Researcher: The target is a peptidase C39-like domain-containing protein from Hafniaceae, possibly just one domain of it: MANLNDNLQLDMILDQLPNIPHDEQLSQPAGSNACGAYVLTAALAALVGWPNNRQISYGTQVRIILAQDTFAVAAGKVFAVTGILPPPGEDVVPPDGGYNSPAAMAKVACDFGLEVVINVTHAAYAVLGVLYPNELQNCLNVSGAEVLLNAEYSNDIADNAVQLLCVDNGNGGLHFIARGSNGFYYDPATGVRTRDWGDPQLDAFVVNSGYAFSGLWLVVTLPY

The starting design is a 64-residue minibinder: SRKEREKALIRERLRDGKAFLEHLGPTSPAKIRKAIEFSKELFRAGGVDEVTDEEYEELAREVF

A model of the two together, with the target as the first chain:
Amino acid sequence: MANLNDNLQLDMILDQLPNIPHDEQLSQPAGSNACGAYVLTAALAALVGWPNNRQISYGTQVRIILAQDTFAVAAGKVFAVTGILPPPGEDVVPPDGGYNSPAAMAKVACDFGLEVVINVTHAAYAVLGVLYPNELQNCLNVSGAEVLLNAEYSNDIADNAVQLLCVDNGNGGLHFIARGSNGFYYDPATGVRTRDWGDPQLDAFVVNSGYAFSGLWLVVTLPY
Amino acid sequence: SRKEREKALIRERLRDGKAFLEHLGPTSPAKIRKAIEFSKELFRAGGVDEVTDEEYEELAREVF
């Protein structure tokens, strides 16, 4: 029977994952770049799960998510595949993982049978192209994903979809958060799940979250 | 006119891009130039073509 206070679909699905200690397993390792991997793994858990072993790959990176993997173990394997971009101002990918490639994130979602749309506003296209000149073409090369340029953000999220939003903290760092159909956010930096941040396009979002929406977001959808 | 509507749109988008760059910290002239060029590419692909290249550069100088 549905609980009226239980209206966050992403939160409910994450709570259904067995043996995941709540806030500790949902927080990425402190100081890590694993945010994109964590939000993507949350979407994989919410929409599909991994009751059977599942191979994920991008480029030369290949991992197998095992049926018994906990959320954090699965997220670590996802990060091994997605954390392939040098952080801004650095020339090499750190040994413990770099920034999460949207192309790699999309490919991993496609490996789980999800449909993926990579959305870029005009401003995000211009700026993110400066930061990672090849990444837009890498996204276009993911055969199961669609790229929408000049995209407009929508607060209307389908029940079978999750948004993975790229945000910045104003200090030169980029981050990922997830948003579900009931409007709740998941922030892997803290393990926080909240509806209180509102529309990411509004000034209130910056005040409430401390993040600014970059205009890059992936929508991952479970097809029927 | 169509040209004046295009100039208003270009100003708006260039200001958004400038704000995004400023959130990322100090930005070199080379990175600013690349952002201006990527933005022009996307405008032209979307049919924003009444504003000439010369007029676009004037708008870019105005914003940046």

How does it sit?

Modeller: All structures and binding effects here are computed predictions, not experimental results. Two binder helices lie against the target helix spanning His122 to Leu131. From the first, Phe20 and Leu21 meet target Val127, while His23 reaches target Asp168 on a strand. From the second, Ser39, Leu42 and Phe43 gather around target His122. This design is our initial baseline, and any mutant that outranks the baseline takes its place.

Researcher: Binder Phe43 rests against target His122. What does F43A do?

Modeller: It ranks far worse. No reliable pose emerges, so there are no new contacts to describe, but alanine probably leaves a gap where the ring lay.

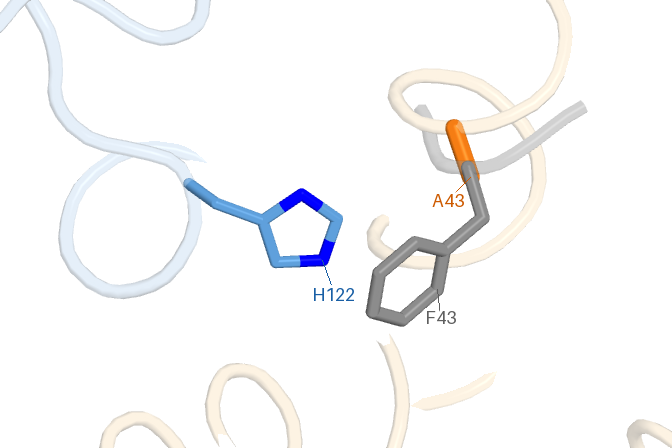
F43A beside target His122, with the old side chain gray, the new one orange and target residues blue. Each close-up shows one of several predicted models, with close polar atoms joined by dashes; the text counts only contacts that most of the models share.

Researcher: And F43L, putting leucine in place of that ring beside target His122?

Modeller: This also ranks far worse, and the binder's placement is uncertain. Leucine is sizeable and hydrophobic, so those properties alone seem insufficient here.

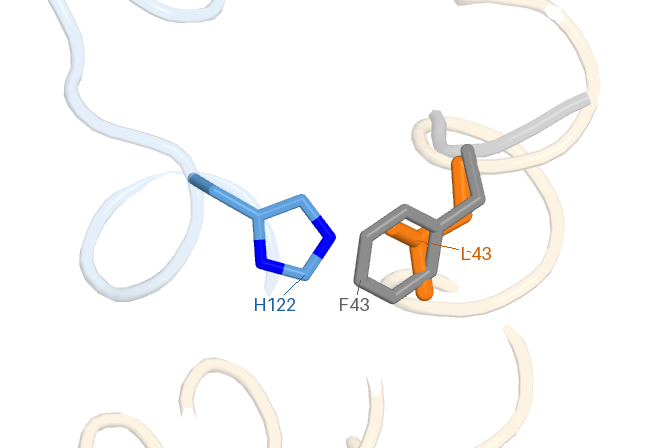
F43L with target His122.

Researcher: Binder Ser39 hydrogen-bonds to the same histidine. How does S39M fare?

Modeller: It is predicted to be very harmful, with no dependable pose. Methionine lacks serine's hydroxyl and needs more room, and either could matter.

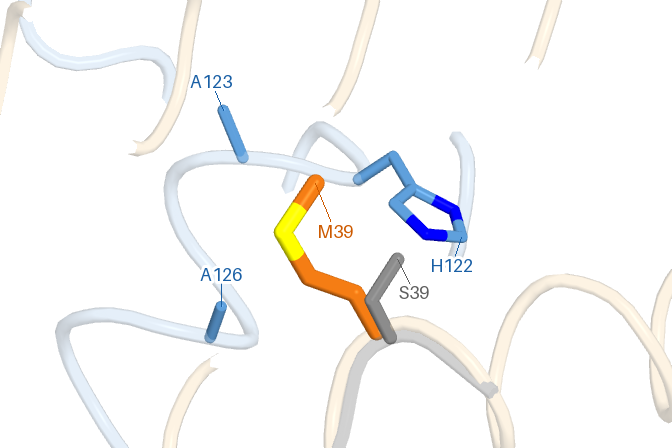
S39M with target His122, Ala123 and Ala126.

Researcher: In the binder's first helix, His23 touches and hydrogen-bonds to target Asp168. What about H23E?

Modeller: The mutant ranks worse. Its pose is too uncertain to interpret, though repulsion between glutamate and the target's aspartate is a plausible cause.

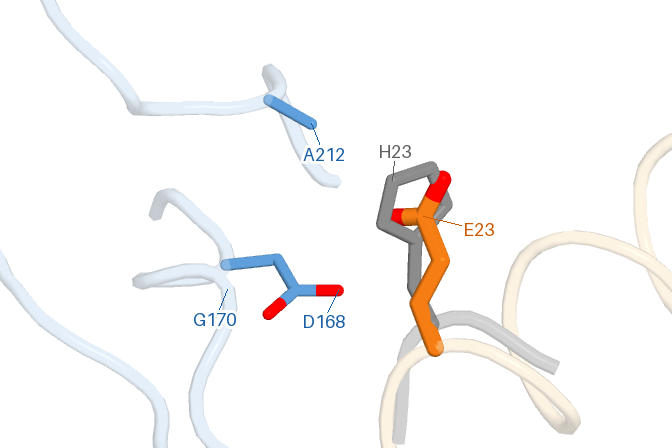
H23E with target Asp168, Gly170 and Ala212.

Researcher: Binder Pro26 sits in a loop and makes no consistent target contact. What happens with P26I?

Modeller: It ranks far better and becomes the baseline. Ile26 reaches target Leu131 at the end of the target helix, probably extending the hydrophobic interface. Removing proline's backbone constraint may also let the loop settle differently.

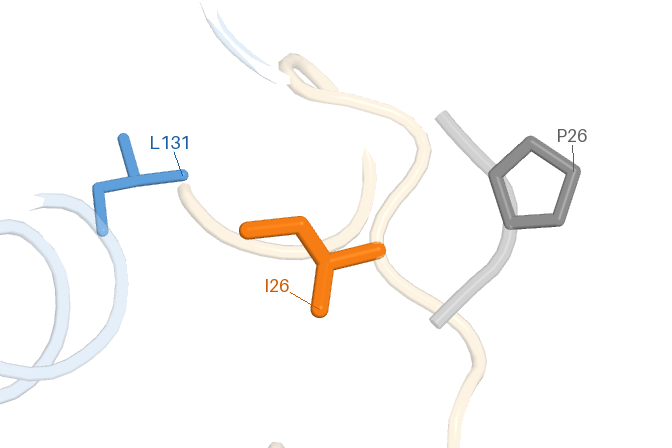
P26I with target Leu131, the old binder superimposed on the new pose.

Researcher: Leu42, in the binder's second helix, nestles among target His122, Tyr125, Leu149 and Asn150. How does L42Q compare?

Modeller: It ranks far worse. Glutamine hydrogen-bonds to the backbone of target His122 and still touches that residue and Tyr125, but no longer meets Leu149 or Asn150. Binder Phe20 also loses target Leu128. The added hydrogen bond apparently cannot repay the lost nonpolar packing.

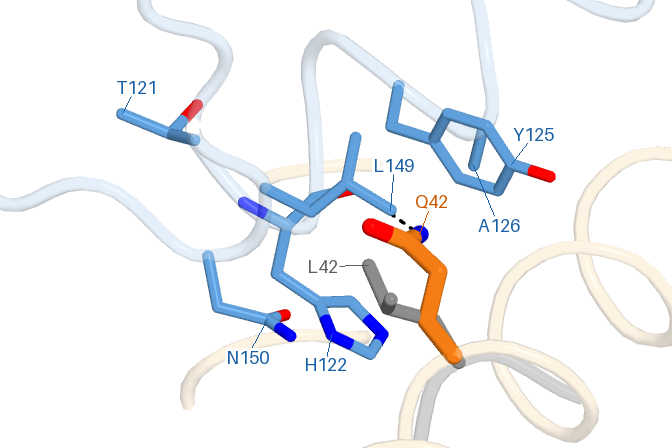
L42Q with target His122, Tyr125, Leu149 and Asn150.

Researcher: Back to binder His23 and its hydrogen bond to target Asp168. What does H23R give?

Modeller: This replacement is predicted to be very helpful, and it joins P26I in the baseline. Arg23 forms a salt bridge with target Asp168 and also lies against target Ala212. A long, positive side chain seems to suit this acidic spot, consistent with glutamate's poor showing.

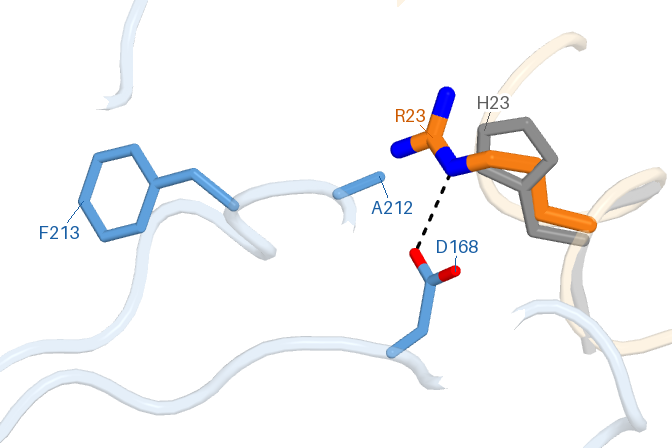
H23R with target Asp168, Ala212 and Phe213.

Researcher: Ala35, in the binder's second helix, only grazes target Ala126 and Val130. What about A35W?

Modeller: It is predicted to be very harmful. Tryptophan spreads across target Ala123, Ala126, Val127 and Val130. Elsewhere, binder Phe20 trades target Leu128 for Ala123, binder Leu21 loses target Val127, and binder Arg23 gains a backbone-to-backbone hydrogen bond with target Gly172. The bulky ring may shift the binder, gaining local contact at the expense of the first helix's fit.

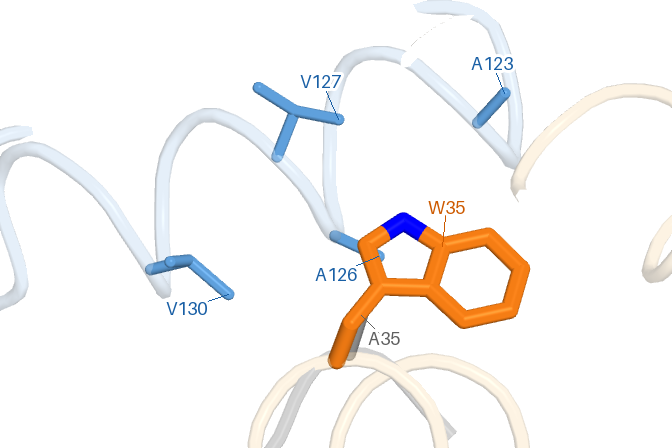
A35W with target Ala123, Ala126, Val127 and Val130.

Researcher: Gly17, in the binder's first helix, has just a glancing contact with target Ala123 and Val127. How does G17L rank?

Modeller: About the same, so the baseline keeps glycine. Leucine meets target Ala123 and Ala126, and binder Ser39 gains packing against target His122, while binder Phe20 again exchanges target Leu128 for Ala123. The gains and losses may cancel.

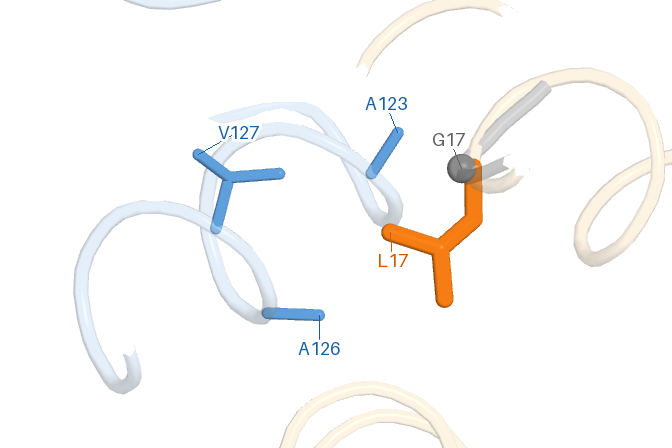
G17L with target Ala123, Ala126 and Val127.

Researcher: Binder Arg23 pairs with target Asp168 and touches Ala212. What does R23Q do?

Modeller: The mutant ranks far worse. Glutamine still touches target Asp168, but the salt bridge and the Ala212 contact disappear. Taken with histidine and glutamate, this suggests that positive charge and reach matter more than polarity alone.

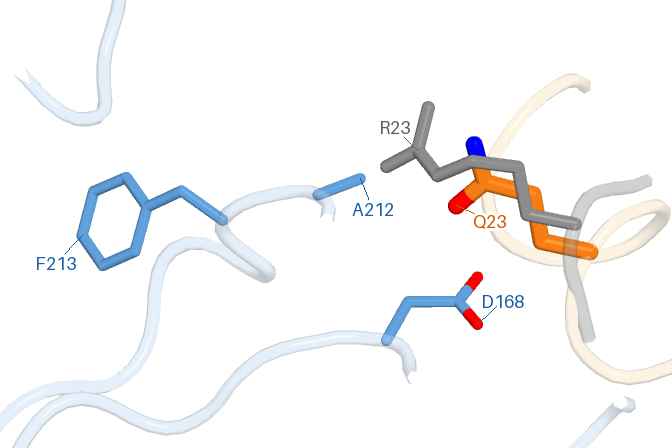
R23Q with target Asp168, Ala212 and Phe213.

Researcher: Binder Phe43 still leans on target His122. How does F43L fare with Ile26 and Arg23 in the binder?

Modeller: It again ranks far worse. This time there is an interpretable pose: leucine touches target His122, and binder Ser39 also packs against it. Those contacts don't explain the drop, though a flat aromatic ring may suit histidine better than either leucine or alanine does.

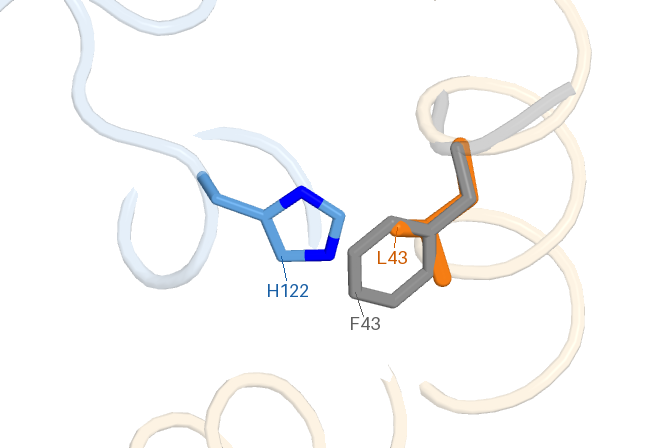
F43L beside target His122.

Researcher: Phe20, in the binder's first helix, sits among target Ala124, Val127, Leu128, Leu174 and Ser214. What about F20R?

Modeller: It is predicted to be very harmful. Arginine makes a salt bridge with target Asp168 and hydrogen bonds to the backbone of target Phe213 and Ser214, but keeps only Ser214 of the old partners. Binder Asp16 and Ser39 gain packing against target Ala123 and His122, respectively. Abandoning the hydrophobic patch probably costs more than all of this returns.

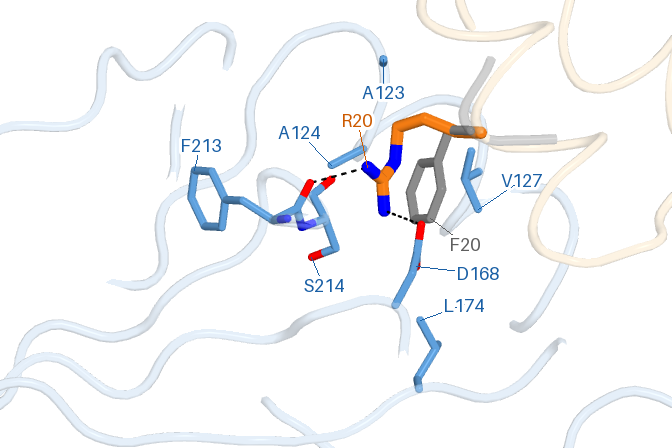
F20R with target Ala124, Val127, Asp168, Leu174, Phe213 and Ser214.

Researcher: What does S39Q do, given the hydrogen bond from binder Ser39 to target His122?

Modeller: It ranks far worse. Glutamine keeps a hydrogen bond to target His122 and presses against both it and Ala126, while binder Phe20 loses target Leu128. Since methionine also fares badly, limited space is a likelier explanation than hydrogen bonding alone.

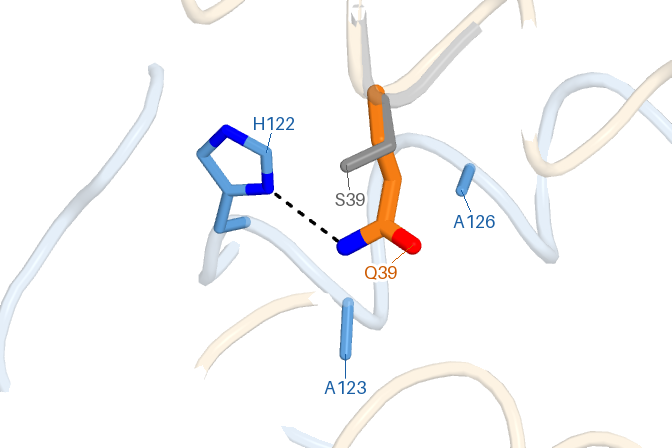
S39Q with target His122, Ala123 and Ala126.

Researcher: In the baseline, Phe38 on the binder's second helix lies over target Ala126, Gly129 and Val130. What happens with F38N?

Modeller: It ranks better and is carried into the baseline. Asn38 touches target Tyr125 and Ala126 and hydrogen-bonds to the latter's backbone, while binder Lys34 now reaches target Val130. The smaller, polar side chain may fit this face of the helix more closely, with lysine covering some of the vacated surface.

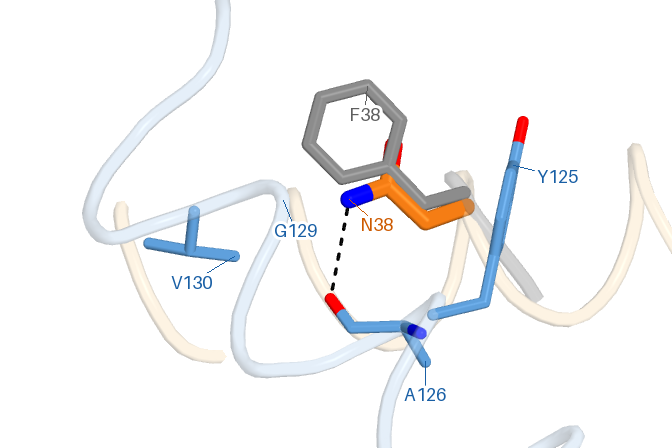
F38N with target Tyr125, Ala126, Gly129 and Val130.

Researcher: And A35T, where binder Ala35 just brushes target Ala126 and Val130?

Modeller: It is predicted to be harmless, ranking about level with the baseline, so alanine stays. Threonine contacts target Ala126 and Val127. There appears to be room for a modest increase in size, though not for tryptophan.

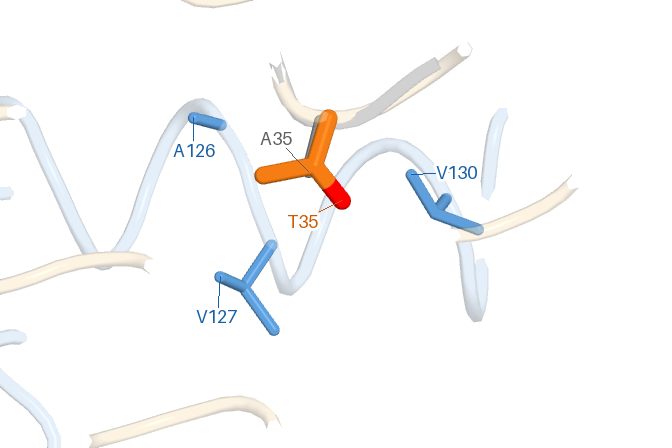
A35T with target Ala126, Val127 and Val130.

Researcher: Leu21, in the binder's first helix, contacts target Val127. How does L21F compare?

Modeller: It ranks worse, so leucine stays. Phenylalanine still meets target Val127, but binder Ser39 loses a backbone hydrogen bond to target His122. The larger ring may nudge the second helix without finding a new partner itself.

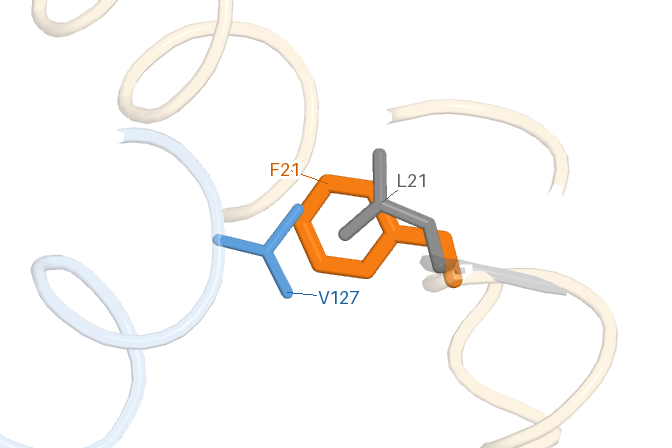
L21F with target Val127.

Researcher: Which design ranks best overall?

Modeller: The one combining P26I, H23R and F38N. It ranks far better than the start, and its interface is predicted with confidence: SRKEREKALIRERLRDGKAFLERLGITSPAKIRKAIENSKELFRAGGVDEVTDEEYEELAREVF

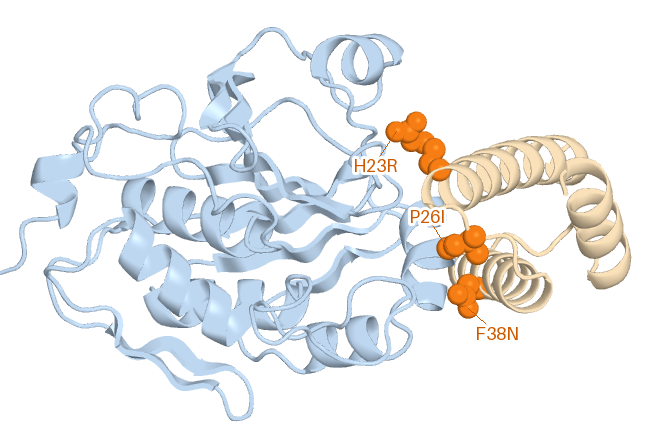
The whole final complex, with the target pale blue, the binder pale orange and the side chains changed by P26I, H23R and F38N as orange spheres.

Researcher: What does this target want from a binder?

Modeller: The predictions favor hydrophobic cover along the target helix: binder Phe20 on the patch around target Val127, Leu128 and Leu174, binder Leu21 on target Val127, and binder Ile26 on target Leu131. Around target His122, they favor a small hydrogen-bonding serine at binder position 39, a nonpolar leucine at 42 and an aromatic ring at 43. They also reward well-placed polar groups, with binder Arg23 pairing with target Asp168 and binder Asn38 bonding to the backbone of target Ala126.

They disfavor an acidic or neutral residue in place of binder Arg23, polar replacements at 20 or 42, losing the ring at 43, larger side chains at 21 or 39, and great bulk at 35. Leucine at 17 and threonine at 35 are tolerated without clear gain. New contacts alone do not ensure better predicted binding, especially when they displace packing that is already there.